A phenylalanine ring stands out on this target. It sits on a loop near the end of the chain, among prolines and histidines, and offers a binder a broad, greasy, aromatic face. The target is an AraC effector-binding domain-containing protein from Thalassotalea marina, and the binder is a nanobody. Every structure here is modelled, and every reported effect on binding comes from a computed interface score rather than an experiment.

Target sequence: MPIEQEKFTVSIINLPDIQVATLRHIGDPNNVMTTVGKFIEWRRQYHTPPSVSDTYNLLYADPDDVEPQDYQFDICAQTDQPIENQDYGVFTQKIAGGRYAMLKFTGPDSQLSYPLSYLYGTWLEQQGHELRDAPCVIKRIKMFPDVPHHLTEIEILLPIN

Starting nanobody: QVQLAETGGGLVQPGGARTLSCAASESTGPIFIMGWYRQAPGKPRELVAEINFLGDTAYGDSLKGRFTISRDNAANTVNLQMNNLAPEDTALYYCNAVVVRGRTLISYWGQGTQVTVSS

Residues are numbered sequentially along each chain, not by an antibody scheme. The ring is the target's Phe144. In the starting model, the binder's CDR2 lies against it and its neighbors Pro145, Pro148 and His149, while CDR2's Asp56 forms a salt bridge with the target's Arg44. CDR1 and Phe53 of CDR2 meet the target's Met33. CDR3 reaches the other end of the site, where Pro29 and Asp64 border a pocket lined by Leu59, Phe73 and Leu112. Each candidate below is compared with the parent sequence, which changes only when a candidate is predicted to bind better.

The first candidate carries G102W. Gly102 is in the binder's CDR3, where its backbone hydrogen-bonds with the backbone of the target's Pro29. The substitution is predicted to be very harmful: the model no longer places the binder convincingly on the site. A likely reason is size, since a large indole must now fit where there was no side chain at all.

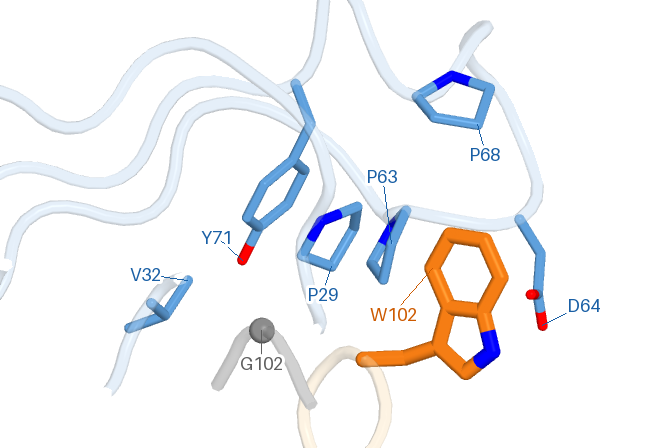
G102W, with the old side chain in gray, the new one in orange and target residues, including Pro29, Asp64 and Tyr71, in blue. Only one of the repeated predictions is pictured each time, with dashes for its possible hydrogen bonds; the text follows the consensus of the predictions, so the two can differ.

Next comes R103A, one residue along CDR3. Arg103 packs on the target's Leu59, Phe73, Leu112 and Leu116, forms a salt bridge with Asp62, and hydrogen-bonds through its backbone to Tyr71. Predicted binding is stronger with alanine, even though the salt bridge and that hydrogen bond disappear. Ala103 still packs on Leu59 and Phe73, and the binder's Thr104 now touches Leu112. Perhaps a small nonpolar side chain suits this greasy pocket better than a long charged one. R103A joins the parent sequence.

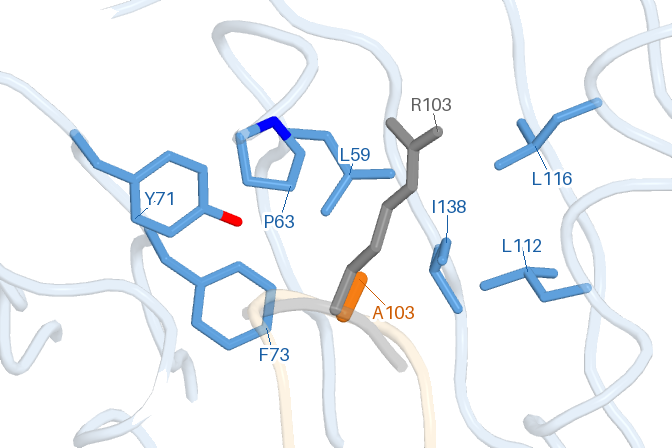
R103A beside the target's Leu59, Phe73 and Leu112.

T104S trims the neighboring CDR3 residue by one methyl group. In the parent sequence, Thr104 packs on the target's Leu112. Predicted binding is essentially unchanged. Ser104 hardly reaches Leu112, so that methyl contact probably contributes little.

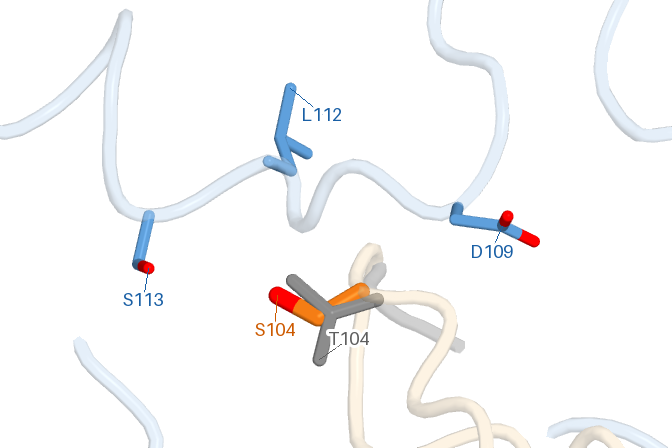
T104S near the target's Asp109, Leu112 and Ser113.

E50N moves to CDR2. Glu50 packs on the target's Phe144, Pro148 and His149, and its side chain hydrogen-bonds to both the backbone and the side chain of His149. The substitution is expected to hurt badly. Asn50 keeps only Phe144, and the binder's Ala58 loses its contact with Pro148. Asparagine is shorter and uncharged, which may be why it cannot replace glutamate's hold on His149.

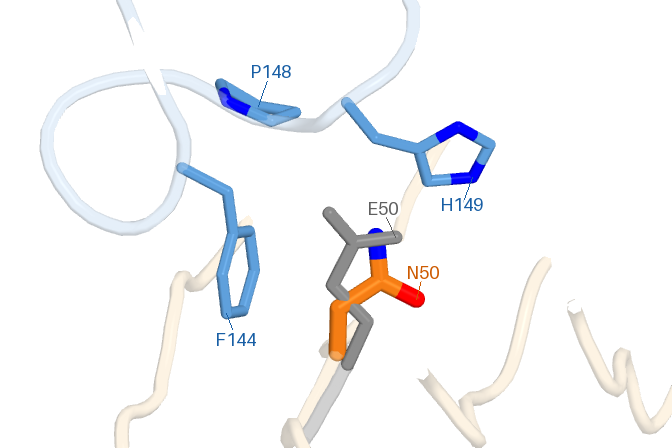
E50N against the target's Phe144, Pro148 and His149.

R101D reverses a charge in CDR3. Arg101 packs on the target's Pro29, hydrogen-bonds to Asn30 and forms a salt bridge with Asp64. This candidate is predicted to bind less well than the parent sequence. Asp101 only grazes Asn30, and the backbone pairing of Gly102 with Pro29 is lost, although Ala103 picks up contacts with Pro29 and Pro63. An acid cannot form a salt bridge with Asp64, which probably accounts for part of the loss.

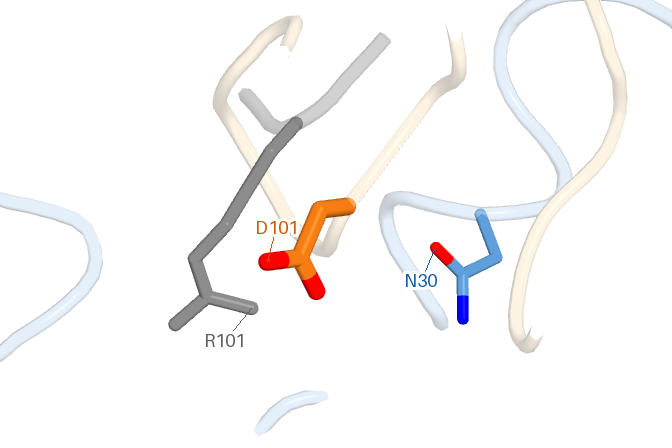
R101D near the target's Asn30, with the parent binder laid onto the new pose.

In A58T, a small CDR2 residue that packs on the target's Phe144 and Pro148 gains bulk and a hydroxyl group. The effect is predicted to be strongly harmful, and the model loses its confident placement of the binder. Alanine's contacts are purely nonpolar, so the extra size, the added polarity or both may be unwelcome here.

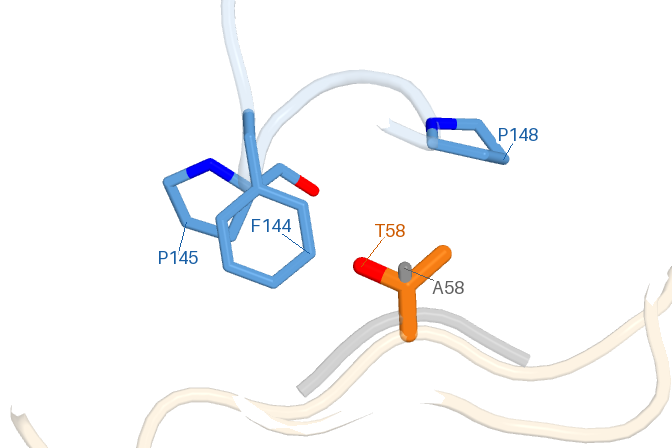
A58T laid onto the parent's pose, near the target's Phe144, Pro145 and Pro148.

F53D replaces a CDR2 aromatic that packs on the target's Met33 and Gly37 with a small acid. The substitution is predicted to be harmless, with binding about level with the parent sequence. That is surprising, because Asp53 has no lasting contact with the target, Leu54 comes away from Ile40, and Asp56 loses its salt bridge with Arg44. The contacts do not explain how binding holds up.

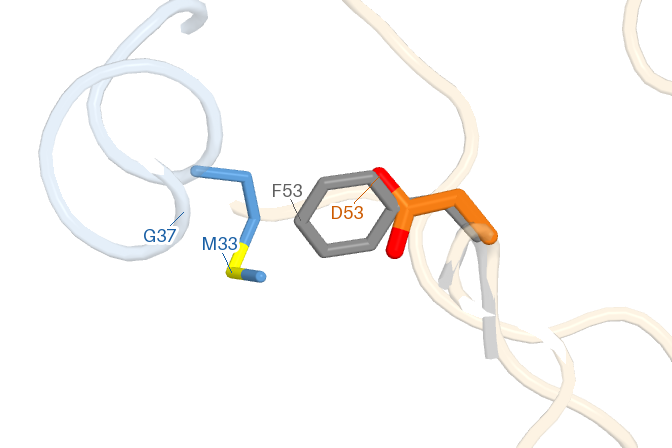
F53D near the target's Met33 and Gly37.

L105I changes only the branching of a nonpolar CDR3 side chain. Leu105 packs on the target's Asp109, and its backbone hydrogen-bonds with that of Ser110. Predicted binding stays about the same. Ile105 packs on both Asp109 and Ser110 but without the backbone pairing, while Thr104 gives up Leu112 for a hydrogen bond to the backbone of Asp109. The two side chains are alike in size and polarity, which fits the small effect.

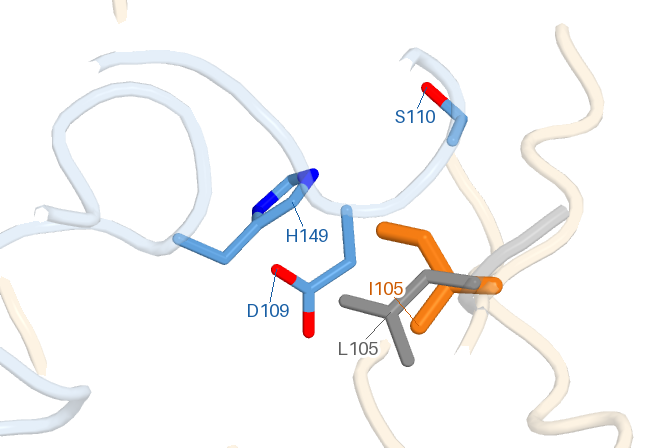
L105I near the target's Asp109, Ser110 and His149.

E50K returns to the glutamate that holds His149 and packs on Phe144 and Pro148, this time reversing its charge. Predicted binding is much weaker, and no convincing placement on the target survives. As with asparagine, the acid is gone, and with it, presumably, the hydrogen bonding that anchors this part of CDR2.

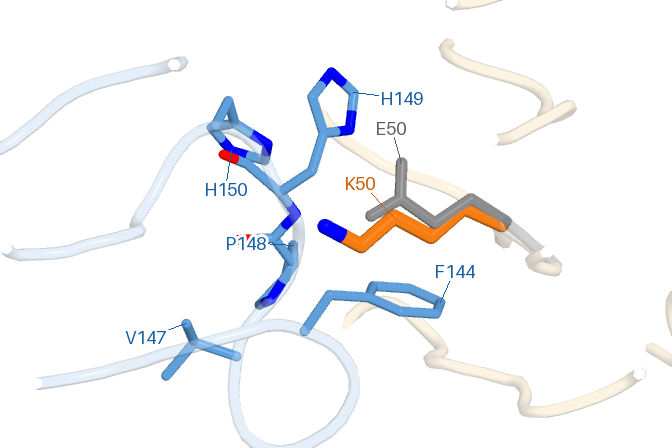
E50K laid onto the parent's pose, near the target's Phe144, Pro148 and His149.

R101K keeps the positive charge at the position that touches Pro29, Asn30 and Asp64. Even so, the substitution is predicted to be harmful. Lys101 still packs on Pro29 and keeps the salt bridge with Asp64, but the hydrogen bond to Asn30 is gone. Charge alone therefore seems insufficient, and arginine's extra hydrogen-bonding capacity may matter.

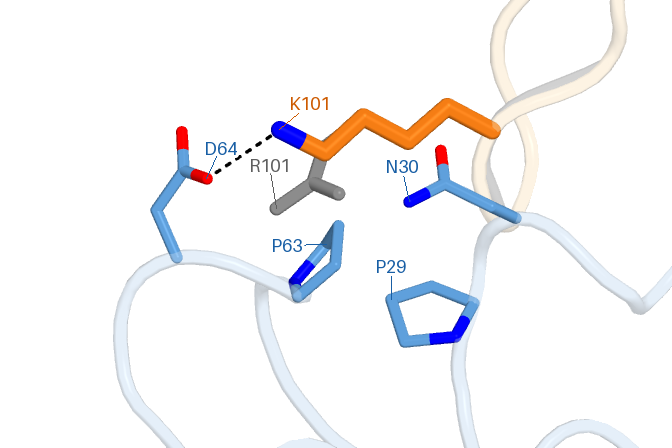
R101K near the target's Pro29, Asn30 and Asp64.

I31Q places a polar amide in CDR1, where Ile31 makes only slight contact with the target's Met33. Binding is nevertheless predicted to fall sharply. Gln31 has no steady contact with the target, but so little was there to lose that the interface does not account for the size of the drop.

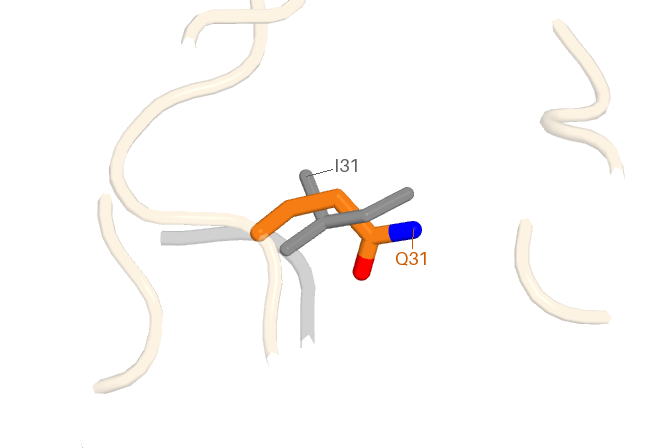
I31Q in CDR1, with no target residue close enough to be drawn.

G102F tests another aromatic at the glycine whose backbone pairs with Pro29. It is expected to hurt greatly, again leaving the binder without a reliable pose. Phenylalanine is smaller than tryptophan but still far larger than glycine, so crowding remains the simplest reading.

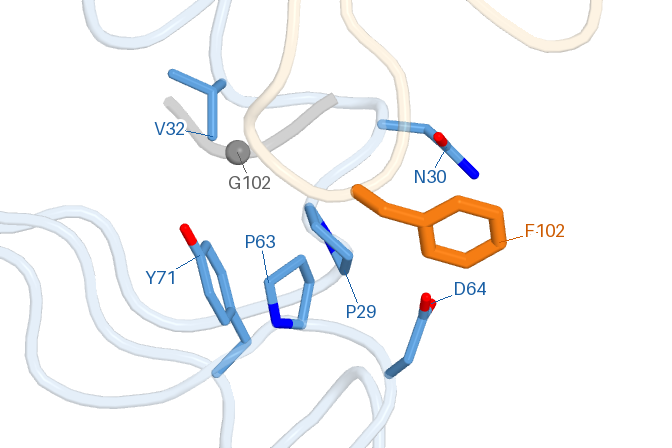
G102F laid onto the parent's pose, near the target's Pro29, Asp64 and Tyr71.

L105K puts a positive charge where Leu105 packs on Asp109 and pairs through its backbone with Ser110. Predicted binding is reduced. Lys105 does gain a salt bridge with Asp109, but it also lies close to the target's Arg140, loses the pairing with Ser110, and coincides with the loss of a hydrogen bond between the binder's Tyr37 and His150. Repulsion from Arg140 may offset the new attraction.

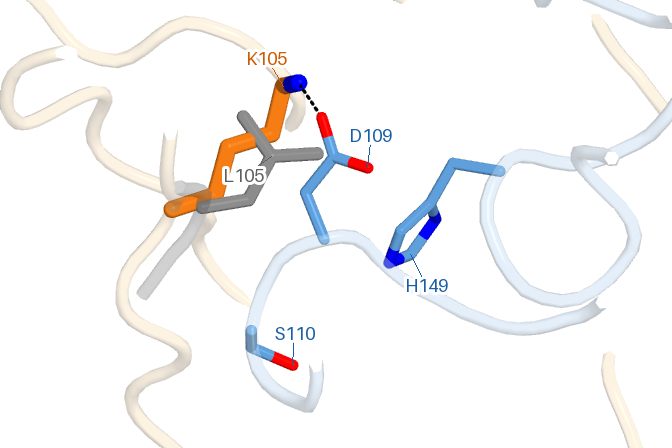
L105K near the target's Asp109, Ser110 and His149.

L105R offers the same charge on a different side chain, and it too is predicted to bind less well than leucine. Arg105 forms the salt bridge with Asp109 and also keeps the backbone pairing with Ser110, so losing that pairing cannot be the whole story for lysine. What the two share is a positive charge near Arg140.

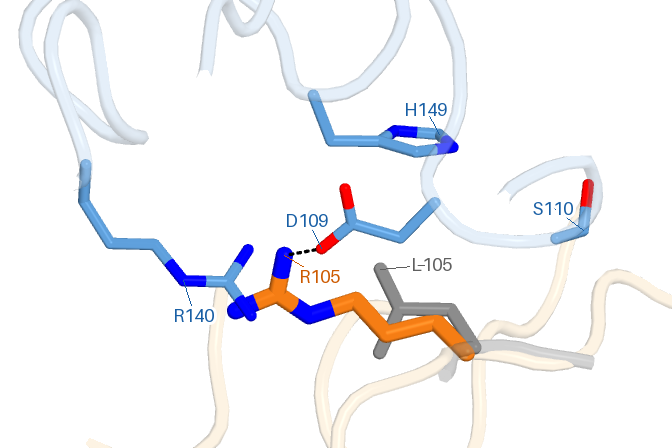
L105R near the target's Asp109, Ser110 and Arg140.

I51L is a subtle reshaping within CDR2, at a residue that only brushes the target's Phe144. The substitution is predicted to be harmful. Leu51 touches Phe144 just as lightly, but contacts elsewhere disappear: Asp56 with Arg44, Val98 with His149, and Thr104 with Leu112. The altered side-chain shape may shift the binder slightly, though the model does not prove it.

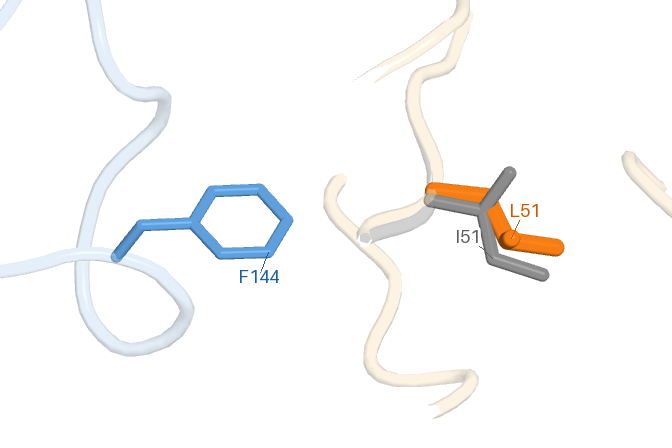
I51L near the target's Phe144.

D56P removes the acid that forms a salt bridge with Arg44 and packs on Pro145. Predicted binding is far weaker. Pro56 still packs on Pro145, but the salt bridge is gone, as is Thr104's contact with Leu112. Losing the charge is a plausible cause, although proline also restricts the backbone, and this candidate cannot separate the two.

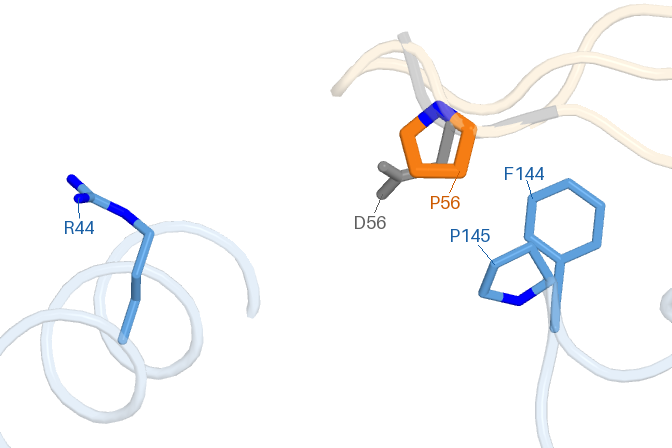
D56P near the target's Arg44, Phe144 and Pro145.

L105A shortens the side chain that rests on Asp109, next to the backbone pairing with Ser110. Predicted binding is improved, and the substitution joins R103A in the parent sequence. The contacts do not say why: Ala105 still packs on Asp109 and Thr28 gains Asn30, but the Ser110 pairing, Tyr37's hydrogen bond to His150 and some of Glu50's contacts are lost.

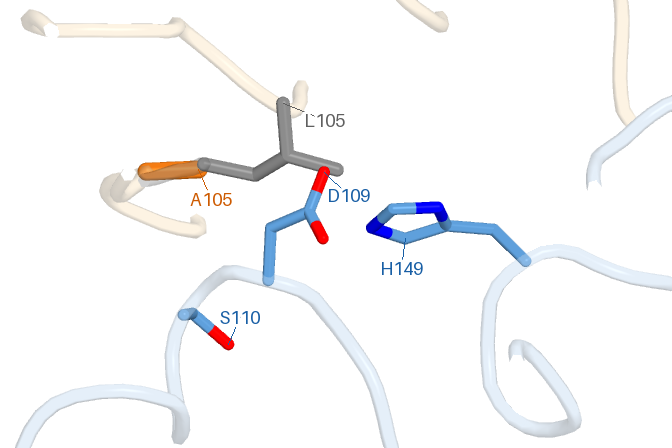
L105A near the target's Asp109, Ser110 and His149.

D56E lengthens the acid facing Arg44 while keeping its charge. Predicted binding is unchanged, to within a small margin. Glu56 retains both the salt bridge with Arg44 and the packing on Pro145, consistent with either acid serving here.

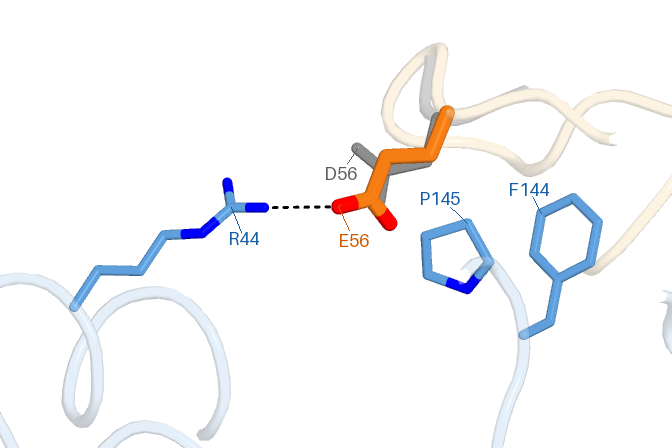
D56E near the target's Arg44, Phe144 and Pro145.

The best design is therefore the starting nanobody with R103A and L105A, and its predicted binding is much stronger than the starting design's.

Final nanobody: QVQLAETGGGLVQPGGARTLSCAASESTGPIFIMGWYRQAPGKPRELVAEINFLGDTAYGDSLKGRFTISRDNAANTVNLQMNNLAPEDTALYYCNAVVVRGATAISYWGQGTQVTVSS

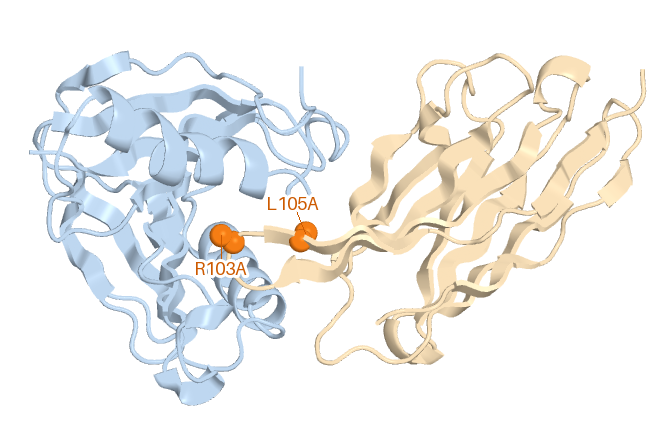
The whole final complex, with the target in pale blue, the binder in pale orange and the changed side chains as orange spheres.

Around Phe144, the predictions favor glutamate at position 50, which holds His149, and a small nonpolar residue at 58. Position 56 appears to want an acid facing Arg44, with aspartate and glutamate about equal, though F53D loses that salt bridge at no predicted cost. In CDR3, they favor arginine at 101, where lysine's charge is not enough, and glycine at 102, where large aromatics should be avoided. At 103, alanine is preferred to arginine against the greasy pocket. At 105, alanine does best, leucine and isoleucine are similar, and positive charges near Arg140 are best avoided. Positions 53 and 104 look tolerant of the single changes tried. Isoleucine is favored at both 31 and 51 despite faint target contact, a reminder that a residue can matter for reasons the interface does not show.